# Antibody Fv design against a Sphingomonadales toxin

The target was a toxin from Sphingomonadales, or possibly one domain of it.

Target sequence: MTVAVSFATAAERDLAEISTYTEAEWGASQAKAYLLAIADAIDRIAAFPGIGSPINDVRSGYRKFRVESHNLYYRHRGTGIEIVRILHQRADHSPKL

Starting Fv: VH: EVQLEQSGAELMKPGASVKISCKATGYSIGNSRFEWIKQRPGHSLEWIGEILPGFGKAYYNEKVKGKVTFTADASSNTAYMQLSSLTSEDSAVYYCARTNRTINYWGQGTTLTVSS VL: DIELTQSPATLSVTPGDSVSLSCRASQSVGSYLHWYQQKSHESPRLLIKYASELQSGIPSRFSGSGSGTDFTLSINSVETEDFGVYFCQQTFAAPPTFGGGTKLDIK

In silico complex, binder last:
């Protein structure tokens, strides 16, 4: 059995916003490279769920993992991993978690 | 059926470089994570790193950074590991392995001997 | 790096005996702990994944238990084909690491 990855609705929106913003700022080629980096980071989290830093002081059971200028916020969910949010590193706010 | 066939044993001198191949059959390497694992005689297994050809990424154990380079060739369905500046501490059996979060398939191993 | 300590280093048994092999992690690895068997001159073989899930094709006399830092591989009624070295591996944190192994010898 492999570790399943799921996305919270908010994380799906975060990803869509990142895609739109990066394409507008840097064009399609660089936006694709940025999104592939995020996909690679998610694959690494699935392979090594403890790779991120715990943020129990903000939200119990959550971890964060930096990719490019964003943090992936995730938690264990059953036998898998749930990506909860994908937030810019400078917009890392507890209320959004 | 997935099979991993590694290149044959190597006898090398200190300071040389060597490239070990791992040919996959039964599956495309573009959809796989390949791990490389070192085992010195009488020792445990040591993870060297991994290559993810579909993401164009390679990750290395910090202990071997600068010593090891991973590449892959999709047209030949083959992954490669190059070791440089060989020393006697590089003498070991090297395995390639295909994984889906756990190591399901192992190559037969490639014995490297580094001797003056 | 997460260190895995296996004990005992060597265990000598008679076929038919039941045995337990220990793996202790230096910090919690949750259930991301796997067991491999390596026979002389062979590649390792996956036995147990995620602490307790038996790999397809592995005999049911093998079982795994534990979570966090303390894990056990159990072999009920050891057979002559079971001797070899057993390694635990954690995949909770990068780099993944292996224990030093337990050698199972047949008396």
């Amino acid at each position: 059995m492999t570790v399943a990855v799921s996305f919270a609705t908010a994380a799906e929106r975060d990803l869509a916003e990142i895609s739109t913003y990066t394409e507008a700022e840097w064009g399609a080629s660089q936006a694709k490279a940025y999104l592939l980096a995020i996909a690679d980071a998610i694959d690494r989290i699935a392979a090594f769920p403890g790779i991120g830093s715990p943020i129990n002081d903000v939200r119990s059971g959550y971890r964060k993992f930096r990719v490019e200028s964003h943090n992936l916020y995730y938690r264990h969910r059953g036998t898998g991993i749930e990506i909860v949010r994908i937030l810019h590193q400078r917009a890392d706010h507890s209320p959004k978690l | 059926e997935v099979q991993l066939e590694q290149s044959g044993a190597e006898l090398m001198k200190p300071g040389a470089s060597v490239k070990i191949s791992c040919k996959a059959t039964g599956y495309s390497i573009g959809n796989s994570r390949f791990e490389w694992i070192k085992q010195r005689p009488g020792h445990s297994l040591e993870w060297i790193g991994e290559i993810l050809p579909g993401f164009g990424k390679a990750y290395y154990n910090e202990k071997v950074k600068g010593k090891v380079t991973f590449t892959a060739d999709a047209s030949s369905n083959t992954a490669y590991m190059q070791l440089s500046s060989l020393t006697s501490e590089d003498s070991a059996v090297y395995y390639c392995a295909r994984t889906n979060r756990t190591i399901n398939y192992w190559g037969q191993g490639t014995t490297l001997t580094v001797s003056s | 790096d997460i260190e895995l300590t296996q004990s005992p280093a060597t265990l000598s048994v008679t076929p038919g005996d039941s045995v337990s092999l220990s793996c202790r992690a230096s910090q919690s690895v949750g259930s991301y702990l796997h067991w491999y068997q390596q026979k002389s001159h062979e590649s390792p073989r996956l036995l147990i994944k995620y602490a307790s899930e038996l790999q397809s094709g592995i005999p049911s006399r093998f079982s795994g238990s534990g979570s966090g830092t303390d894990f056990t591989l159990s072999i009920n009624s050891v057979e002559t084909e079971d001797f070899g070295v057993y390694f635990c591996q954690q995949t909770f944190a990068a780099p993944p690491t292996f224990g030093g192994g337990t050698k199972l010898d047949i008396k």

All structures and binding effects were predicted by computer, and none was measured.

## Round 1: HC Tyr59Phe

With the starting design as the baseline, Tyr59Phe in CDR-H2 of the heavy chain (HC, numbered sequentially like the light chain, LC) sharply lowered predicted affinity. Tyr59 had hydrogen-bonded to target Asp40 and rested against target Arg44. Phenylalanine kept the Arg44 contact but had no hydroxyl to offer Asp40, which probably explained the loss. HC Phe55 also slipped off target Asp43, while LC Thr91 reached target Phe48.

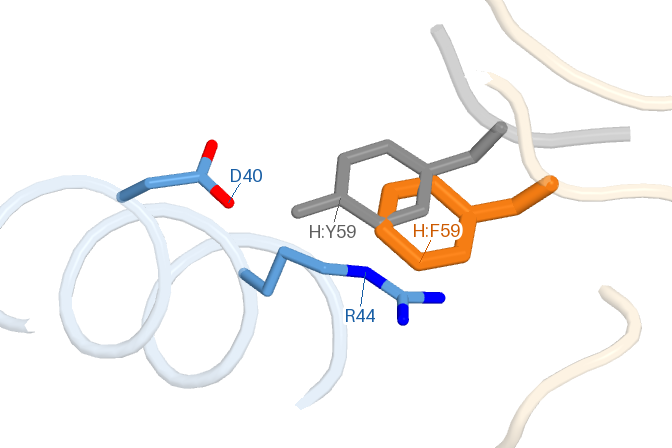
HC Tyr59Phe near target Asp40 and Arg44, with the old side chain in gray, the new one in orange and target residues in blue. These views use one predicted model apiece and draw its polar contacts as dashes; only those that persist from model to model count as bonds in the text.

## Round 2: HC Arg33Ser

Were the binder to take on Arg33Ser in CDR-H1, the predicted result would be a loss of binding. Arg33 had formed a salt bridge with target Asp43, whereas the short, neutral serine made no lasting contact. Contacts with target Ala46 and Pro49 also fell away. Positive charge appeared useful beside this aspartate.

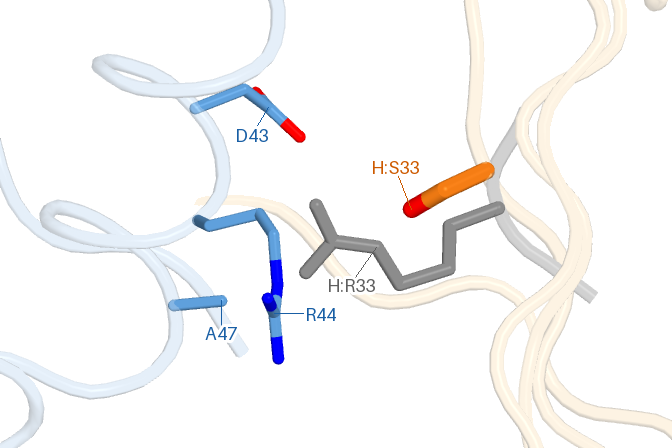
HC Arg33Ser with target Asp43, Arg44 and Ala47.

## Round 3: HC Tyr59Ile

The Tyr59Ile variant was predicted to perform far worse than the working design, still the starting Fv. It could not be placed reliably on the target, so its contacts were unknown. Isoleucine lacks both the hydroxyl that had bonded to target Asp40 and the ring that had lain against target Arg44.

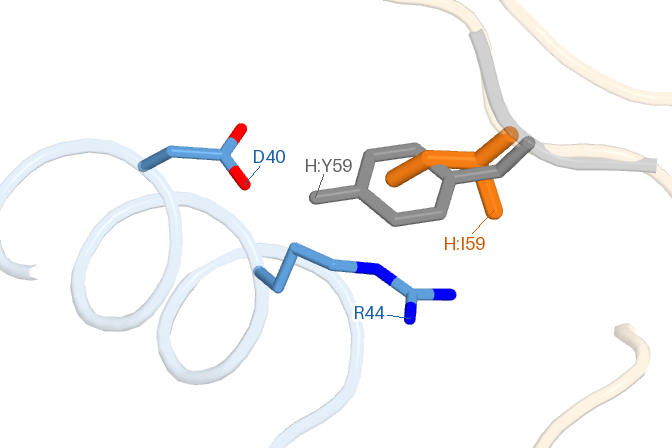
HC Tyr59Ile, overlaid on the earlier design's pose, with target Asp40 and Arg44.

## Round 4: HC Phe55Arg, HC Tyr59Asp, LC Phe92Pro

For these three substitutions, predicted binding showed a large loss relative to the working design. No dependable pose emerged. Aspartate at HC 59 would face another negative charge in target Asp40, and arginine would replace the CDR-H2 ring covering target Ala39, Asp40 and Asp43. In CDR-L3, proline could disturb the backbone hydrogen bond from LC 92 to target Gly50. These possible causes could not be separated.

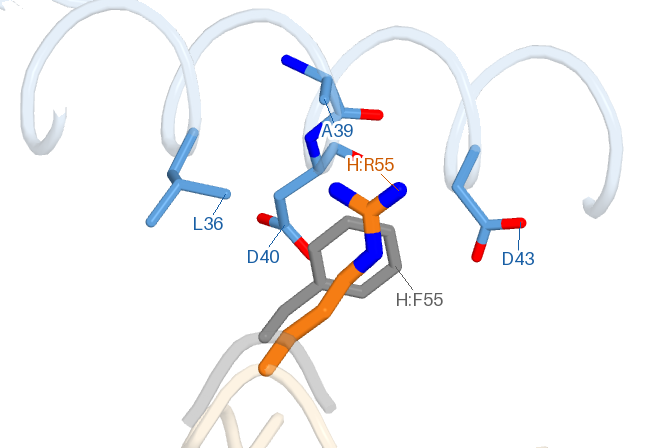
HC Phe55Arg, overlaid on the earlier design's pose, with target Leu36, Ala39, Asp40 and Asp43.

## Round 5: HC Phe55Tyr

Measured against the working design in the predictions, Phe55Tyr raised affinity. Tyrosine preserved the ring's packing on Ala39, Asp40 and Asp43 of the target helix and added a hydrogen bond to Asp43. A hydroxyl suits an acidic surface and may have contributed to the gain. The variant became the working design.

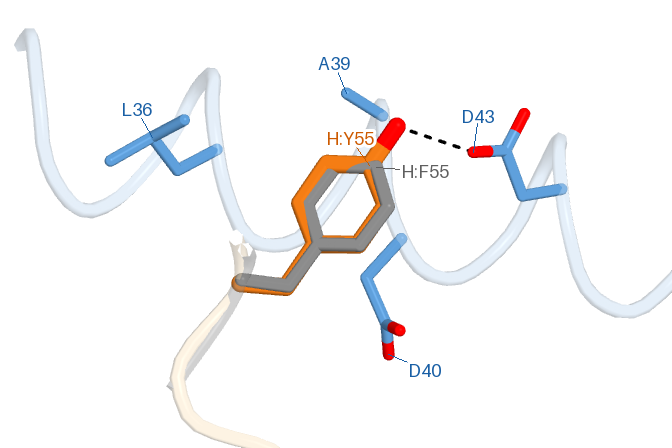
HC Phe55Tyr with target Leu36, Ala39, Asp40 and Asp43.

## Round 6: LC Tyr32Leu, LC Ala93Val

Adopting Tyr32Leu in CDR-L1 and Ala93Val in CDR-L3 was expected to improve binding. Tyr32 had touched target Pro49, His76 and Thr79 and hydrogen-bonded to His76, while leucine kept only Pro49. Ala93 had just grazed target Phe48, and the larger valine settled against target Gly50. A closer nonpolar fit to this loop may have helped, though neither substitution could be credited alone. Both were carried forward.

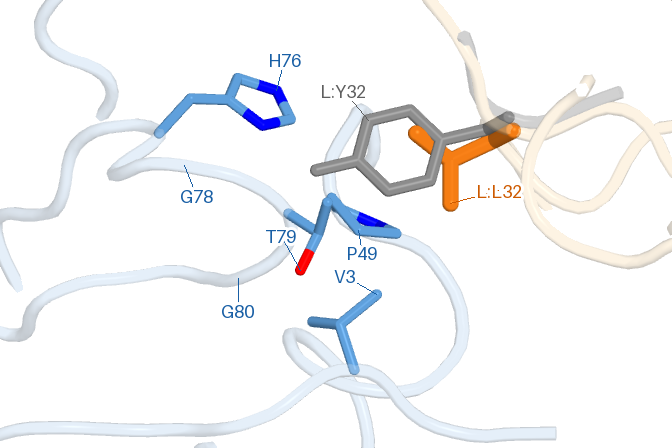
LC Tyr32Leu with target Val3, Pro49, His76, Gly78, Thr79 and Gly80.

## Round 7: HC Tyr55Phe

The Tyr55Phe reversion was predicted to perform on par with the working design. Both rings covered target Leu36, Ala39, Asp40 and Asp43. The hydrogen bond to Asp43 disappeared, but HC Arg33 regained its salt bridge there, and LC Tyr50 added contacts with target Met1 and Val3. The hydroxyl therefore seemed dispensable in this background, despite round 5. Tyr55 stayed.

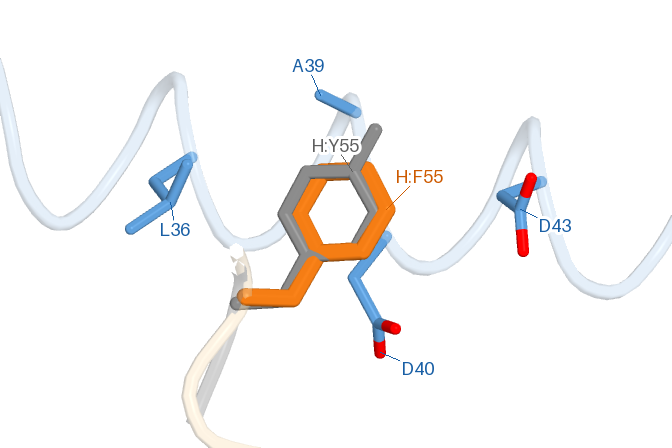
HC Tyr55Phe with target Leu36, Ala39, Asp40 and Asp43.

## Round 8: HC Asn100Val

For Asn100Val in CDR-H3, computed binding was level with the working design. Asn100 had only brushed target Met1 and Thr2, and valine made no stable contact, so there was apparently little to lose. The HC Arg33 bridge to target Asp43 appeared again, LC Tyr50 reached target Met1, and HC Tyr55 left target Leu36. Asn100 was retained.

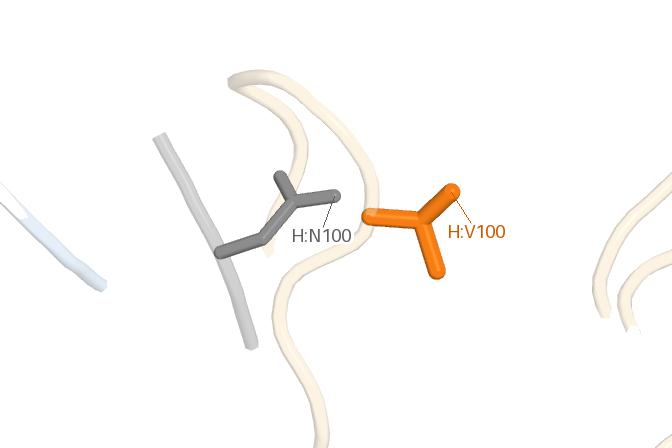
HC Asn100Val, with the old binder overlaid on the new pose and no target residue near enough to draw.

## Round 9: HC Lys57Val, LC Thr91Ile, LC Phe92Leu

Relative to the working design, these substitutions greatly lowered predicted affinity. The variant had no reliable pose. Lys57 in CDR-H2 had lain against target Asp40, and valine removed its complementary charge. In CDR-L3, Thr91 had skimmed target Ala47, Phe48 and Pro49, while Phe92 had packed and backbone-bonded to target Gly50. Either the lost charge or a reshaped loop could have been responsible.

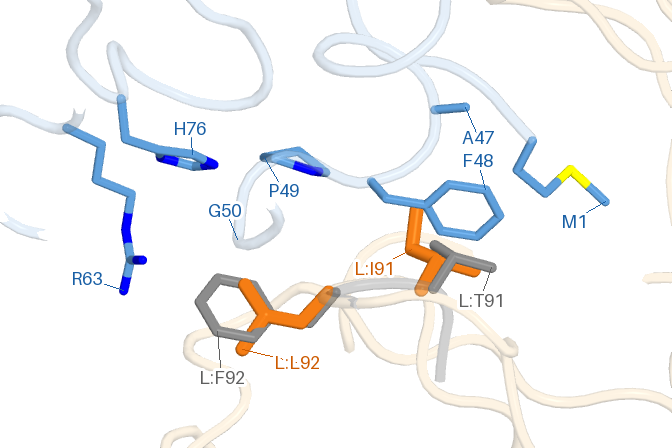
LC Phe92Leu and Thr91Ile with target Met1, Ala47, Phe48, Pro49, Gly50, Arg63 and His76.

## Round 10: LC Leu32Met

Were the binder to carry Leu32Met, no change in binding would be expected. The longer, flexible methionine kept leucine's contact with target Pro49 and extended to target Val3 and His76. HC Leu52 also met target Asp43. The wider reach brought no evident benefit, and Leu32 stayed.

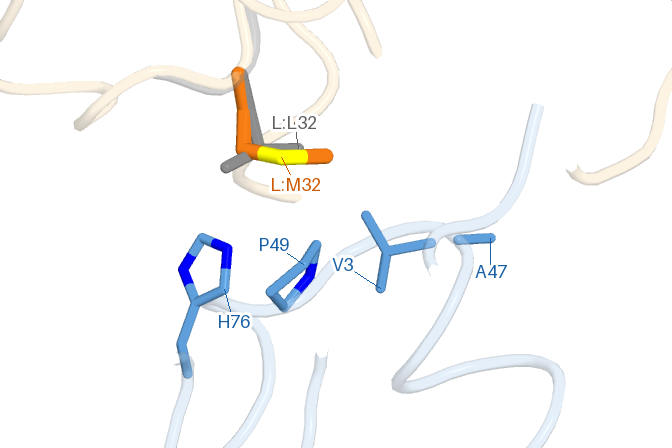
LC Leu32Met with target Val3, Ala47, Pro49 and His76.

## Round 11: LC Tyr50Asp

The Tyr50Asp variant in CDR-L2 was predicted to do about as well as the working design. Tyr50 had hydrogen-bonded to the backbone of target Thr2 and packed against target Val3, and aspartate did neither. New hydrogen bonds from HC Glu35 to target Met1 and from HC Asn100 to target Thr2 may have compensated. Tyr50 was kept.

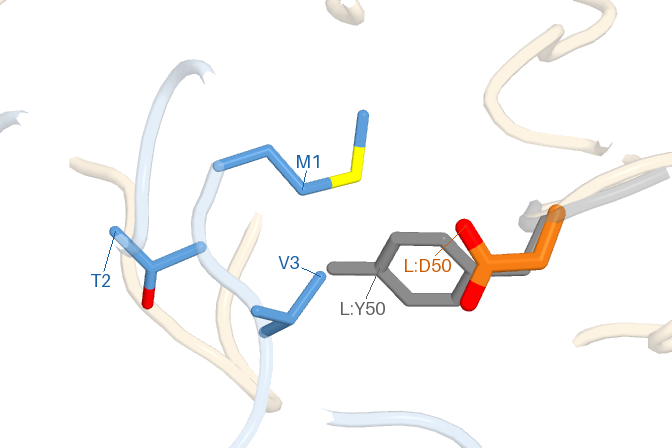
LC Tyr50Asp with target Met1, Thr2 and Val3.

## Round 12: HC Glu35Asp, LC Leu32Tyr

For this pair, predicted binding showed a loss relative to the working design. Shortening Glu35 in CDR-H1 removed its faint contact with target Met1. Tyr32 kept target Pro49 and recovered its packing and hydrogen bond with target His76, and LC Phe92 also reached Pro49. The contacts did not explain the decline, and the pair was dropped.

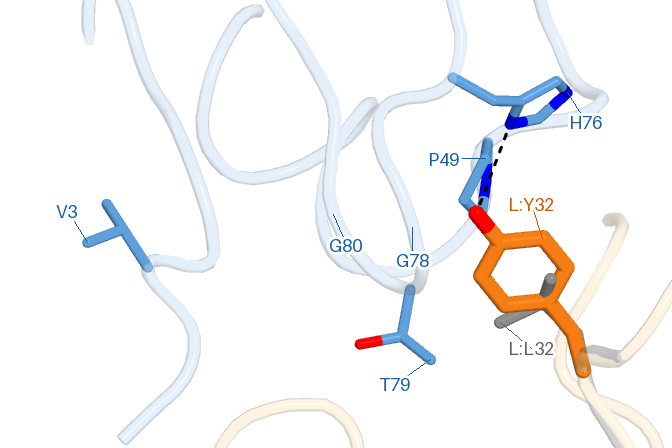
LC Leu32Tyr with target Val3, Pro49, His76, Gly78, Thr79 and Gly80.

## Round 13: HC Glu50Ile, HC Tyr59Arg, HC Thr99Pro

With the working design as the baseline, these substitutions lowered predicted affinity steeply. Isoleucine removed the salt bridge from Glu50 in CDR-H2 to target Arg44. Arg59 replaced tyrosine's hydrogen bond with salt bridges to target Asp40 and Asp43, but brought its positive charge close to Arg44. In CDR-H3, Pro99 still touched target Met1 but lost threonine's hydrogen bond to its backbone.

HC Tyr55 also left target Leu36 and Asp40, although HC Arg33 and Glu35 gained polar contacts. Trading a negative neighbor of Arg44 for a positive one was a plausible cause, but it was not tested separately.

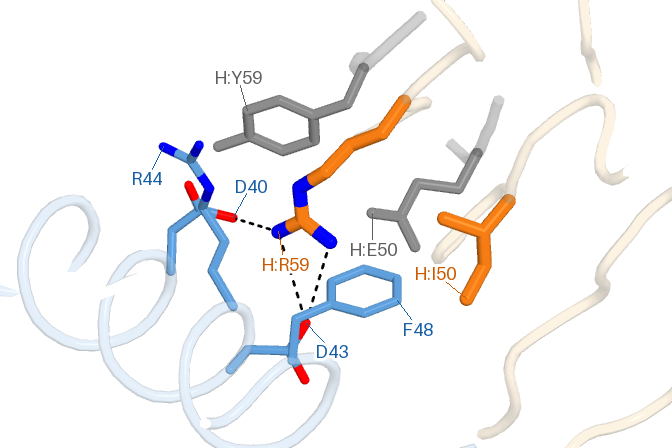
HC Tyr59Arg and Glu50Ile with target Asp40, Asp43, Arg44 and Phe48.

## Round 14: HC Leu52Lys, HC Arg101Thr, LC Ala94Pro

Taking on these three substitutions was predicted to improve binding. In CDR-H2, Leu52 had hardly touched target Asp40, whereas lysine formed salt bridges with both Asp40 and Asp43. In CDR-H3, Arg101 had by then been only loosely near target Thr2, Val3 and Ala4, and threonine hydrogen-bonded to Thr2 through both backbone and side chain. In CDR-L3, Pro94 kept alanine's contact with target Phe48 and added target Ile51.

HC Arg33 also bridged to target Asp43, HC Asn100 backbone-bonded to target Thr2, and LC Tyr50 gained the packing on target Met1 that HC Thr99 lost. Each substitution suited its surroundings, so the credit remained shared. All three entered the working design.

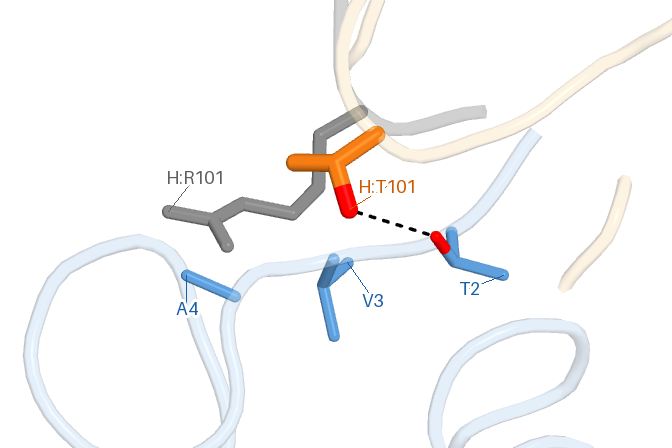
HC Arg101Thr with target Thr2, Val3 and Ala4.

## Round 15: HC Asn100Thr, HC Thr101Pro

This double variant was predicted to match the working design. Both positions lost their hydrogen bonds to target Thr2, leaving Thr100 lightly touching target Met1 and Pro101 lightly touching Thr2. HC Thr99 exchanged its hydrogen bond to Met1 for packing. These bonds to the target's N-terminus thus appeared nonessential. Neither substitution was adopted.

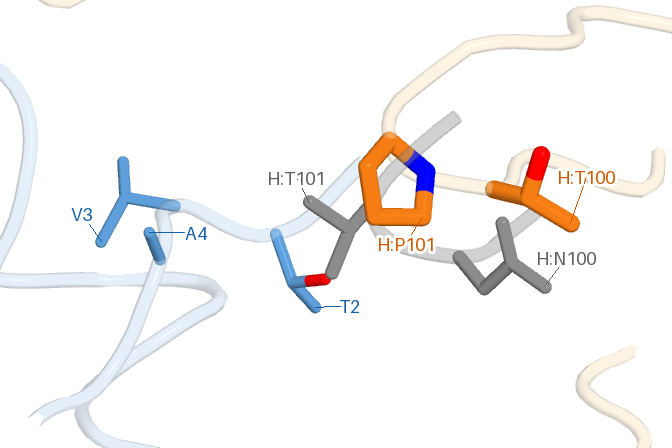
HC Thr101Pro and Asn100Thr with target Thr2, Val3 and Ala4.

## Round 16: HC Arg33Met, HC Tyr55Arg

For Arg33Met with Tyr55Arg, computed binding fell below the working design. Met33 lost the salt bridge to target Asp43 and only grazed target Thr2. Arg55 made its own bridge to Asp43 and kept target Ala39, but gave up the ring's packing on target Leu36 and Asp40. CDR-H3 also lost its hydrogen bonds to Thr2, with HC Thr101 touching target Val3 instead. The relocated charge apparently did not make up for these losses.

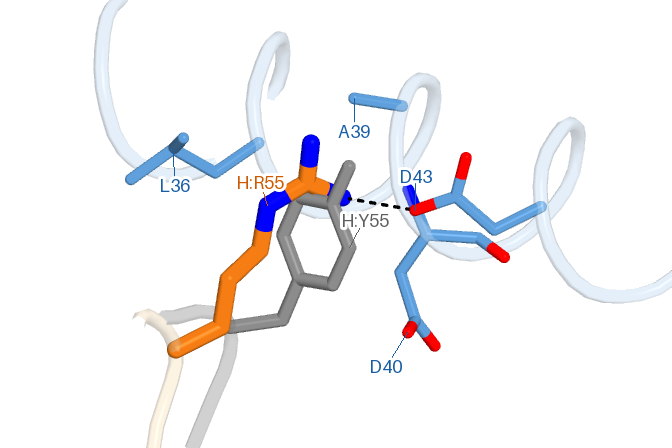
HC Tyr55Arg with target Leu36, Ala39, Asp40 and Asp43.

## Round 17: LC His34Ile

His34Ile in CDR-L1 kept predicted affinity at the working design's level. Histidine and isoleucine both packed against target Met1, suggesting that its nonpolar side chain accepted either neighbor. HC Asn104 gained a Met1 contact as LC Tyr50 lost one. His34 remained.

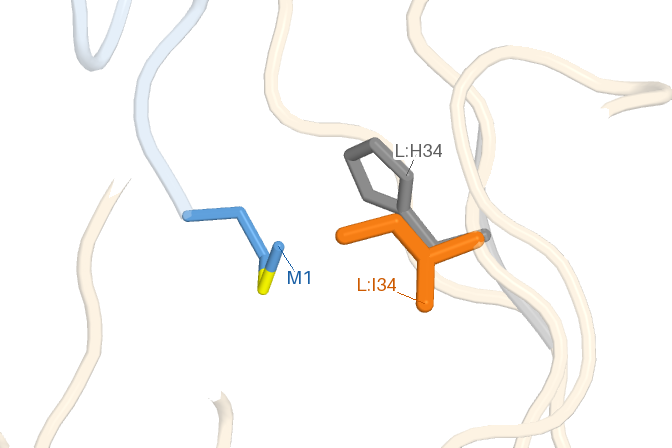
LC His34Ile with target Met1.

## Round 18: HC Tyr59Phe, LC Pro94Leu, LC Pro96Leu

Were the binder to take on these substitutions, a large loss of binding would be expected. Both CDR-L3 leucines preserved the prolines' contacts, Leu94 with target Phe48 and Ile51 and Leu96 with Phe48. Phe59 kept target Arg44 but lost its packing and hydrogen bond with target Asp40. HC Thr99, Asn100 and Thr101 also lost hydrogen bonds to the target's N-terminus. Round 1 made Tyr59Phe the likeliest cause, although removing the prolines could also have loosened the loop.

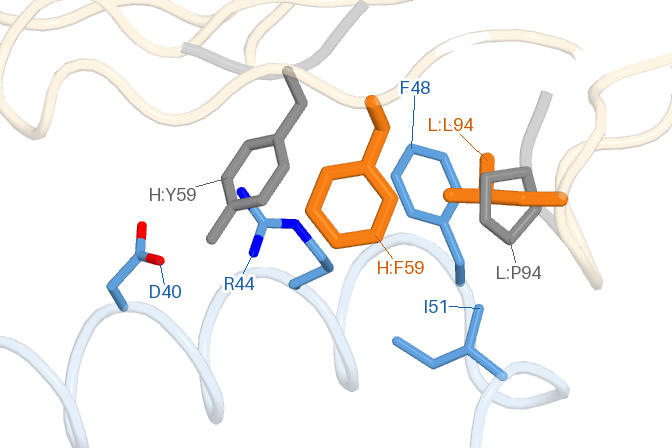
LC Pro94Leu and HC Tyr59Phe with target Asp40, Arg44, Phe48 and Ile51.

## The resulting design

The best design came from round 14 and carried HC Leu52Lys, Phe55Tyr and Arg101Thr with LC Tyr32Leu, Ala93Val and Ala94Pro. It was predicted to bind far better than the starting Fv, with a confidently modelled interface.

Final Fv: VH: EVQLEQSGAELMKPGASVKISCKATGYSIGNSRFEWIKQRPGHSLEWIGEIKPGYGKAYYNEKVKGKVTFTADASSNTAYMQLSSLTSEDSAVYYCARTNTTINYWGQGTTLTVSS VL: DIELTQSPATLSVTPGDSVSLSCRASQSVGSLLHWYQQKSHESPRLLIKYASELQSGIPSRFSGSGSGTDFTLSINSVETEDFGVYFCQQTFVPPPTFGGGTKLDIK

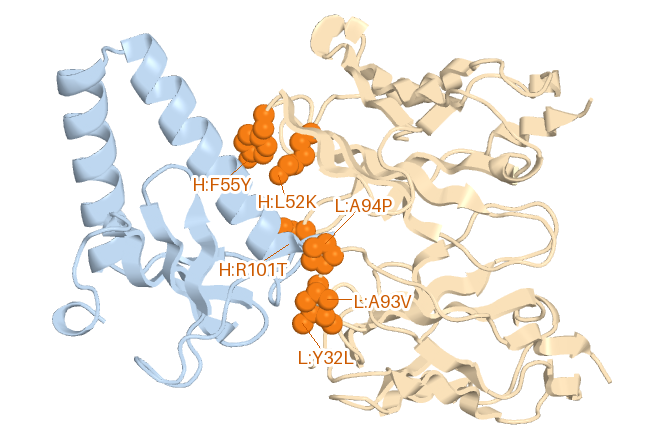
The whole final complex, with the target in pale blue, the binder in pale orange and side chains that differ from the start as orange spheres.

## What the predictions favored against this target

At the target helix carrying Asp40, Asp43 and Arg44, the clearest preference was for tyrosine at HC 59. Every variant that replaced it was predicted to bind far worse. The predictions also favored an aromatic ring at HC 55 and positive side chains facing the aspartates: Arg33, Lys57 and, as part of a combined gain, Lys52.

At the target loop from Phe48 to Ile51, they favored nonpolar packing by LC Leu32, Phe92, Val93, Pro94 and Pro96, with a backbone hydrogen bond from LC 92 to Gly50. Methionine served equally at LC 32. The target's N-terminus was more forgiving, and changes at HC 100, HC 101, LC 34 and LC 50 could leave predicted binding intact.

The predictions argued against removing the HC 59 hydroxyl or the HC 33 charge. On the weaker evidence of combined substitutions, they also disfavored arginine at HC 55, positive charge beside target Arg44, and replacing HC Glu50 or LC Phe92.